# Side-chain swaps in a minibinder against pancreas/duodenum homeobox protein 1

The target was pancreas/duodenum homeobox protein 1 from Thermodesulfobacteriota.

Target sequence, possibly a single domain: MDENWVKSLLPKERVNEFFEAFYFGEEPAYYLELGLREWKPEEGKIVLELRLSARPGKCLVCNLTSGLPPVLKKHPILNLKGIVEDVMKKLGNEYKLESWDLGWTEQLNHDLHVIPLIINVSKI

Starting minibinder: SYMFEGLTPEQREEAEEILRDLEELVEDDGLSPREQLRKAKKIAEKMDRLLDKIKSQKTKRRLGPVYSRIMRLILAYKQMVAEEAARQ

Here is the predicted structure of the unmutated complex.
Amino acid sequence: MDENWVKSLLPKERVNEFFEAFYFGEEPAYYLELGLREWKPEEGKIVLELRLSARPGKCLVCNLTSGLPPVLKKHPILNLKGIVEDVMKKLGNEYKLESWDLGWTEQLNHDLHVIPLIINVSKI
Amino acid sequence: SYMFEGLTPEQREEAEEILRDLEELVEDDGLSPREQLRKAKKIAEKMDRLLDKIKSQKTKRRLGPVYSRIMRLILAYKQMVAEEAARQ
């Protein structure tokens, strides 16, 4: 599966709109991108990542990234449900969506936190 | 207002109720942090139901600032509840 296709599901313009709404025009402490962690639909699982990388001189922990999954999951600007639907369209009609959710924030290092987007599928 | 553009009359009334609920919550000086959190979560449930009724993604996105306000309150109240518990 192409990493660039996955990244395109959450364009920078949509991320900037989310930042404007959530941070009231203040510059956020991080960049936000969608990435691919795992593409194994035949094993019933696709995992994408919301990647939060610190902007210069900023602190991810100080910006409470551990509390973000409930904020992001149903946020109408990010539209993660729509992203999951686009993944299912890419898979084709031989797969069906069983469930999806965000996992908890994983602190990979001081400057990079990730939130897994877990998509459970089954072959019809 | 512009943020309500594209809503049906019923949906607009639901959105206005959510905004009134938010204002009442913020203005109520008599609530504990736990009560504030509980009320904010109920407002979030109303918002989730409203968003589920809206078919146009463009219309949903206009409500992003309201959703953000609700979620920022929830985060703040959770922190206050945790601080209160630590003092117990």
């Amino acid at each position: 599966m192409d990493e660039n296709w996955v990244k395109s599901l959450l364009p920078k313009e949509r991320v900037n709109e989310f930042f404007e709404a959530f941070y009231f025009g203040e510059e956020p402490a991080y960049y936000l991108e969608l990435g691919l962690r795992e593409w194994k639909p035949e094993e019933g699982k696709i995992v994408l990542e919301l990647r939060l990388s610190a902007r210069p001189g900023k602190c991810l922990v100080c910006n409470l990234t551990s509390g973000l999954p409930p904020v992001l999951k149903k946020h109408p600007i990010l539209n993660l449900k729509g992203i999951v639907e686009d993944v299912m369209k890419k898979l084709g009609n031989e797969y069906k969506l069983e469930s999806w959710d965000l996992g908890w924030t994983e602190q990979l290092n001081h400057d990079l936190h990730v939130i897994p987007l877990i998509i459970n599928v089954s072959k019809i | 207002s512009y943020m309500f553009e594209g809503l049906t009359p019923e949906q607009r009334e639901e959105a206005e109720e959510i905004l009134r609920d938010l204002e009442e919550l913020v203005e109520d000086d008599g609530l504990s942090p736990r009560e504030q959190l509980r009320k904010a979560k109920k407002i979030a449930e109303k918002m989730d139901r409203l968003l589920d009724k809206i078919k146009s993604q463009k219309t949903k996105r206009r409500l992003g600032p309201v959703y953000s306000r609700i979620m920022r309150l929830i985060l703040a109240y959770k922190q206050m509840v945790a601080e209160e518990a630590a003092r117990q």

Every structure and effect described here came from computational prediction, and none was measured.

## 1. Y67G

The first swap modeled was Y67G, and it appeared to impair binding severely. On the binder's third helix, Y67 had rested against the target's K74, H75 and P76. With glycine there, the binder could not be placed on the target with confidence. Glycine removes the whole side chain and also tends to destabilize helices, so either effect may have contributed. The starting design remained the best design so far.

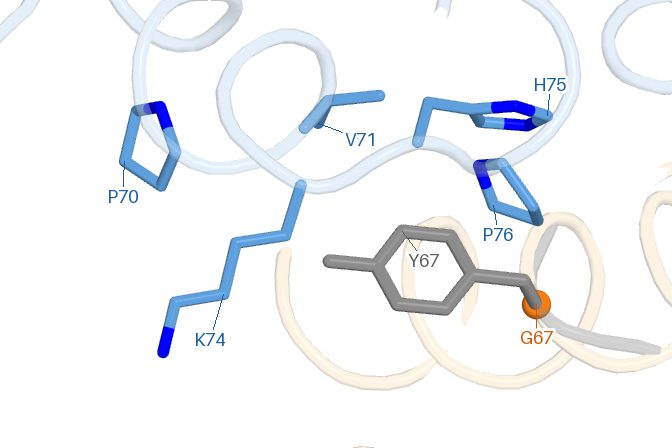
Y67G laid onto the earlier design's pose, with the old side chain in gray, the new residue in orange and the target's P70, V71, K74, H75 and P76 in blue. Throughout, dashed lines are the polar contacts of just the one model drawn; the text follows the consensus of the predictions, so the two can differ.

## 2. V81A

Relative to the best design so far, V81A left predicted binding about the same. Neither valine nor alanine at this third-helix position made steady contact with the target. A hydrogen bond from the binder's Q57 to the target's N79 disappeared without evident cost, which suggested that it mattered little. The swap was not kept.

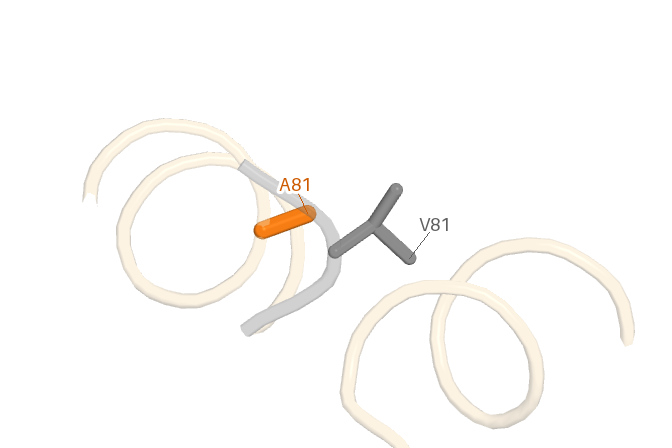
V81A, with no target residue close enough to be drawn.

## 3. L75E

Binding after L75E was predicted to be greatly reduced. The binder's L75, on the third helix, had lain against G67 and V71 in a target helix, whereas glutamate only grazed G67. Glycine and valine offer a charged group little compensation for the water it must shed, so this surface probably suited leucine much better. Leucine stayed.

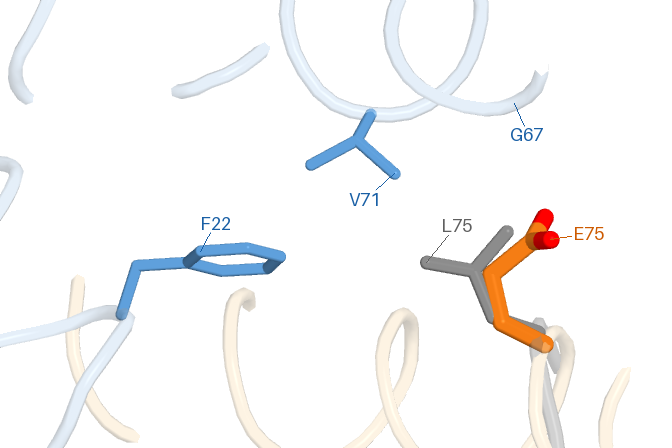
L75E beside the target's F22, G67 and V71.

## 4. D48E+K60R

Following D48E+K60R, the target was expected to be bound better than by the best design so far. On the binder's second helix, D48 had formed a salt bridge with the target's K74, and the longer glutamate lay against that lysine instead. On the third helix, position 60 only brushed the target's P76, whether as lysine or arginine.

Elsewhere, the binder's R61 gained contact with the target's E17, while its Q57 lost the hydrogen bond to the target's N79. Both swaps preserved charge, and neither was tested alone, so the gain could not be assigned to one of them. This mutant became the best design so far.

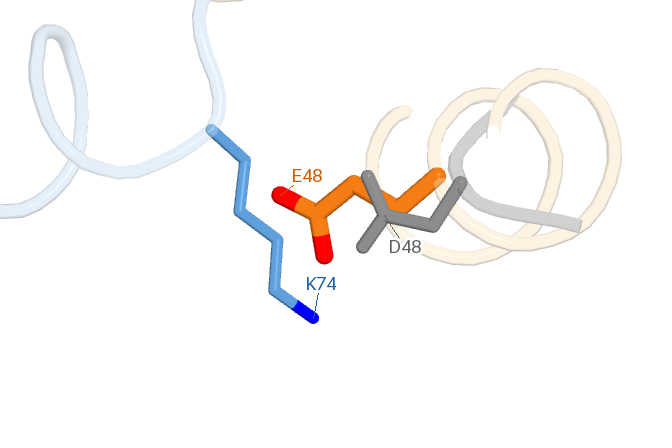
D48E beside the target's K74.

## 5. Y67L

Under Y67L, computed binding was far worse. Tyrosine had spanned the target's K74, H75 and P76, but leucine reached only H75. The binder's R61 also stopped leaning on the target's E17 and I77. Together with the glycine mutant, this suggested that the target loop needed the breadth of the ring, since even a hydrophobic, helix-friendly replacement fell short. Tyrosine was retained.

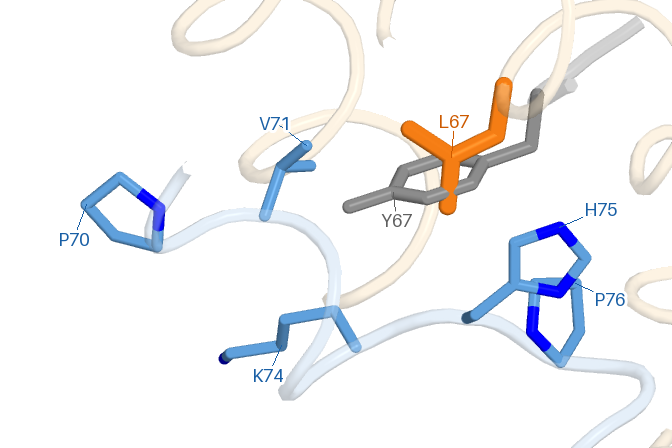
Y67L with the target's P70, V71, K74, H75 and P76.

## 6. S68Q+M71F

Modeled next was S68Q+M71F, which appeared to weaken binding greatly. Both positions lay on the binder's third helix. Glutamine preserved serine's contacts with the target's A21 and F22 and its hydrogen bond to H75, and also reached F18. Phenylalanine kept methionine's contact with the target's V71 and added L68.

The binder's Y67 gained a hydrogen bond to the backbone of the target's V71, but its R72 lost hold of the target's F22 and F24. The extra bulk may have disturbed the neighboring fit, although neither swap could be blamed individually. Both were dropped.

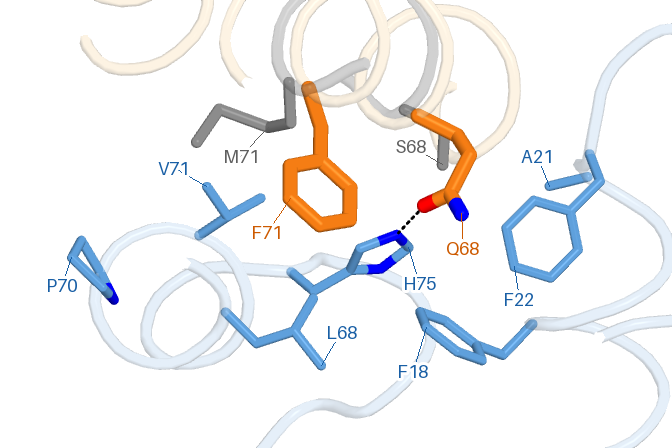
S68Q+M71F among the target's F18, A21, F22, L68, V71 and H75.

## 7. R72M

With R72M, predicted binding deteriorated relative to the best design so far. This third-helix arginine had lain against the target's F22 and F24 and donated a hydrogen bond to the F22 backbone. Methionine, which cannot donate such a bond, touched only F22. The binder's R61 also lost its close fit against the target's E17 and I77. Reduced coverage of the aromatic patch was a plausible cause, and the swap was discarded.

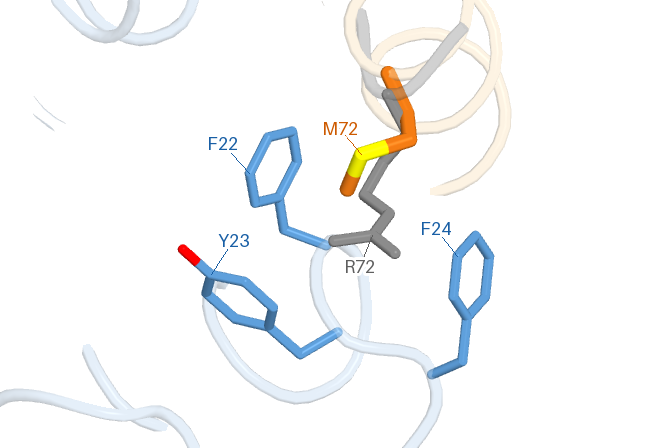
R72M beside the target's F22, Y23 and F24.

## 8. L63K+L75Y

After L63K+L75Y, binding was computed to fall sharply. On the binder's third helix, L63 had only skimmed the target's P76, while L75 had covered the target's G67 and V71. The mutant yielded no reliable bound arrangement, so its contacts could not be interpreted. A new charge at 63 or a large ring with a polar tip at 75 might have been responsible. Neither was carried forward.

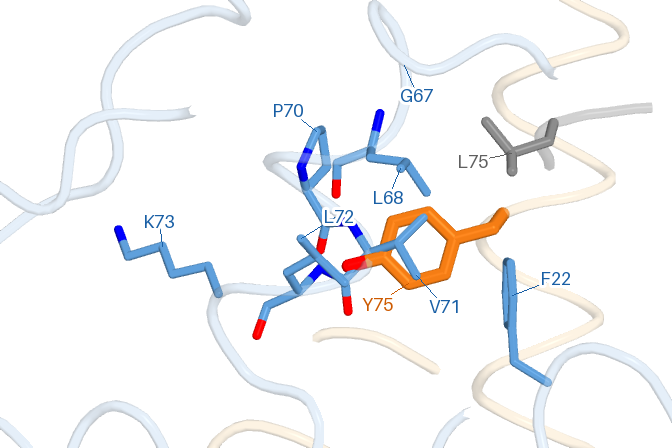
L75Y laid onto the earlier design's pose, near the target's F22, G67, L68, P70 and V71.

## 9. L63I

Following L63I, the target was predicted to be bound less well than by the best design so far. Leucine's glancing touch on the target's P76 gave way to no steady contact, a change too small to explain the result by itself. Isoleucine branches close to the backbone and suits helices less well than leucine, which may have mattered. Leucine was kept.

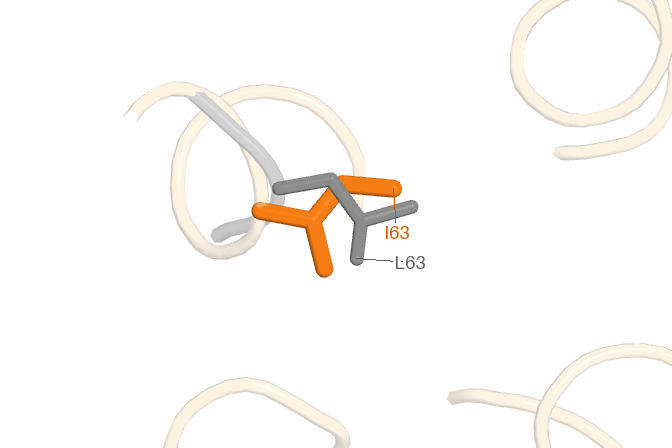
L63I, with no target residue near enough to be shown.

## 10. R61K+L75S

Under R61K+L75S, modeled binding was much worse. The binder's R61, on the third helix, had formed salt bridges with the target's E13 and E17 and rested against E17 and I77, despite the nearby positive charge of R14. Lysine retained only the E17 bridge and the I77 contact.

Serine at 75 lost leucine's contacts with the target's G67 and V71, and the binder's S68 lost touch with the target's A21. Charged and nonpolar contacts thus thinned together, and their effects could not be separated. The pair was dropped.

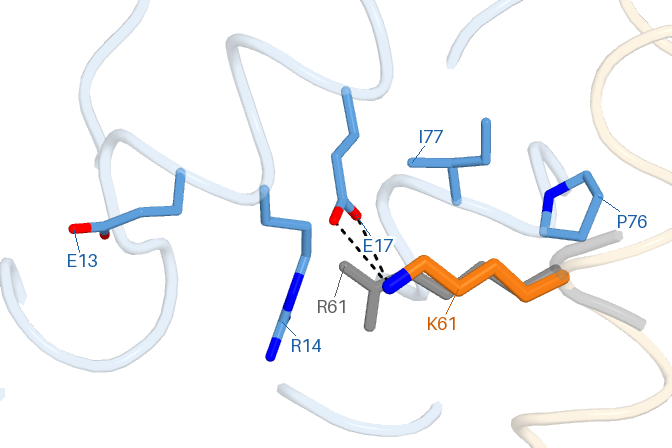
R61K with the target's E13, R14, E17, P76 and I77.

## 11. E48W+R72L

Here the modeled mutant was E48W+R72L, and it appeared to impair binding badly. Tryptophan still lay against the target's K74 but offered no opposite charge. Leucine still touched the target's F22 and F24 but lacked arginine's hydrogen bond to the backbone. The binder's R61 and S68 also lost their packing against the target's E17 and A21, respectively. Either swap could have caused the decline, and neither was kept.

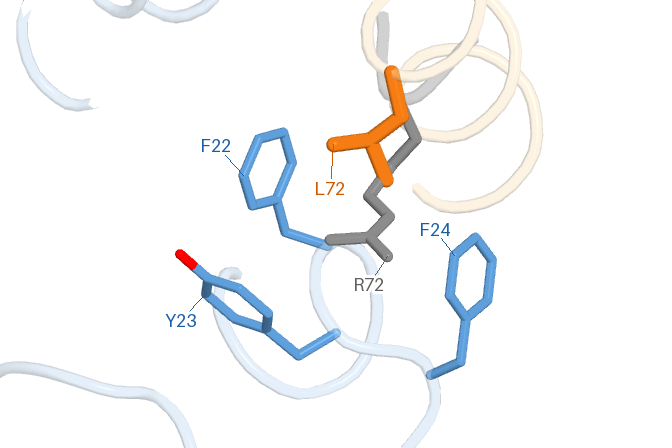
R72L beside the target's F22, Y23 and F24.

## 12. L63M

For L63M, predicted binding stayed about level with the best design so far. Methionine brushed the target's P76 just as leucine had. Both are nonpolar and favor helices, which fitted the idea that isoleucine's branching had been unhelpful at this peripheral position. The swap was not adopted.

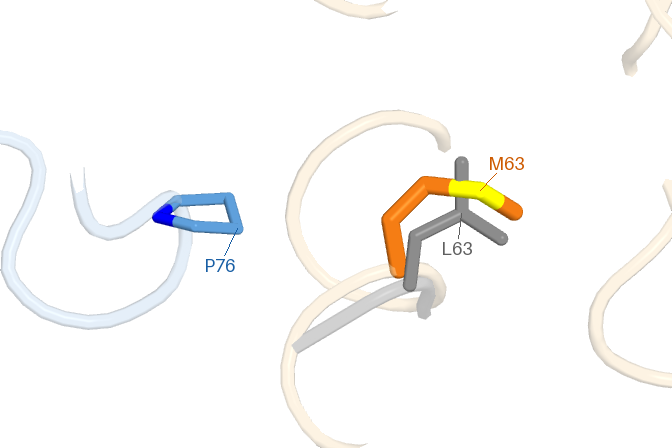
L63M near the target's P76.

## 13. L75F

Binding after L75F was predicted to be reduced. Phenylalanine kept leucine's contacts with the target's G67 and V71 and added L64, so the contacts alone did not explain the loss. The penalty was smaller than with glutamate, suggesting that nonpolar character helped here but that a flat ring fitted less comfortably than leucine. The binder kept L75.

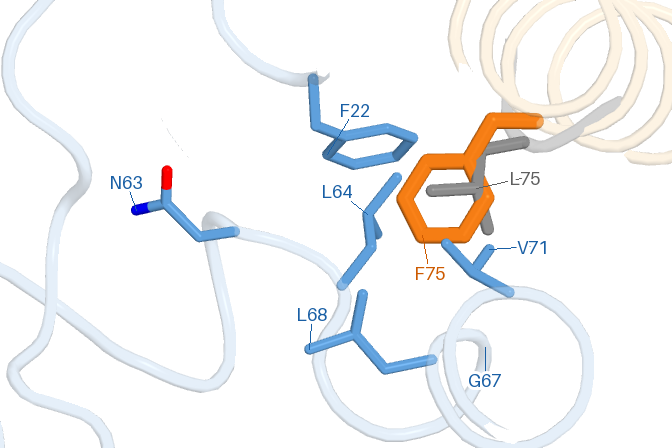
L75F among the target's F22, L64, G67, L68 and V71.

## 14. E48K

Following E48K, the target was expected to be bound more weakly than by the best design so far. Lysine, like glutamate, lay against the target's K74, but it brought a positive charge beside another positive charge. That reversal was the likeliest reason for the decline, and glutamate stayed.

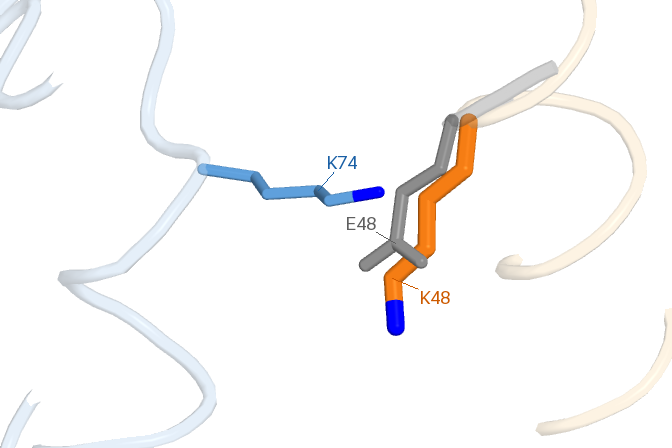
E48K beside the target's K74.

## 15. R72F

Under R72F, predicted binding was better. Phenylalanine gave up arginine's hydrogen bond to the target's F22 backbone while staying against both F22 and F24. Nearby, the binder's L75 gained contact with the target's L64 and lost it with V71. Because methionine had fared worse than arginine, hydrophobicity alone seemed insufficient, and a ring probably matched the two target rings better. This mutant became the best design so far.

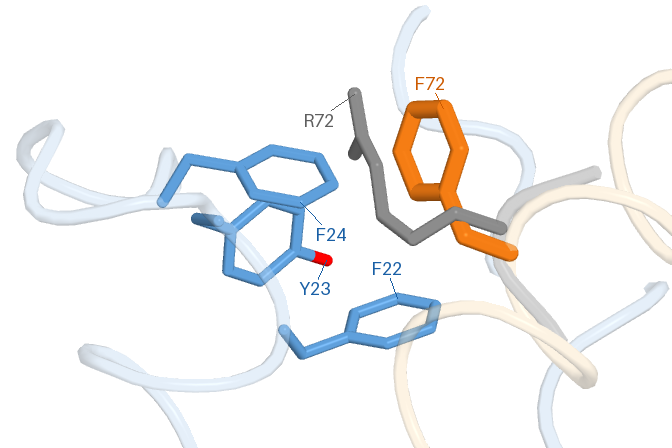
R72F beside the target's F22, Y23 and F24.

## 16. E23K

The swap modeled in this case was E23K, and it appeared to leave binding essentially unaffected. Position 23, on the binder's first helix, made no steady target contact with either side chain. That probably explained why a charge reversal was tolerated here but not at 48. The swap was not kept.

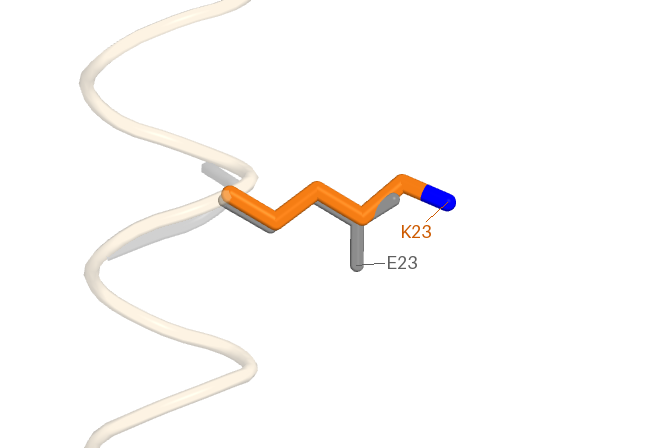
E23K, with no target residue within drawing distance.

## The final design and what the predictions favored

The best design overall carried D48E+K60R+R72F and was predicted to bind far better than the starting design, with a confidently modeled interface.

Final sequence: SYMFEGLTPEQREEAEEILRDLEELVEDDGLSPREQLRKAKKIAEKMERLLDKIKSQKTRRRLGPVYSRIMFLILAYKQMVAEEAARQ

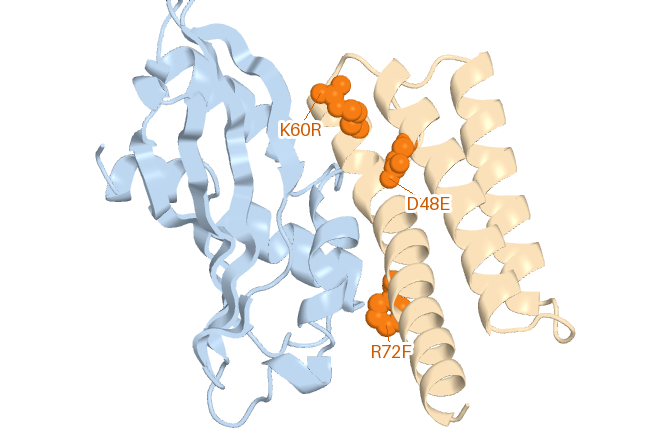
The final complex, with the target in pale blue, the binder in pale orange and the side chains from D48E+K60R+R72F as orange spheres.

The binder's third helix carried most of the interface. The predictions favored tyrosine at 67 across the target's K74, H75 and P76, phenylalanine at 72 against the target's F22 and F24, and leucine at 75, which finally lay against the target's F22, L64 and G67.

Around this core, they favored complementary charge, with the binder's E48 forming a salt bridge to the target's K74 in the final model. The binder also retained R61 opposite the target's E13 and E17, S68 hydrogen-bonded to the target's H75, and M71 against the target's P70 and V71. Those preferences were less certain, because these positions were changed only in paired swaps.

On the binder, the predictions argued against removing the ring at 67, placing an acid or a ring at 75, enlarging 68 and 71 together, or using lysine at 48, isoleucine at 63 or methionine at 72. Swaps away from the interface, at 23 and 81, made little predicted difference.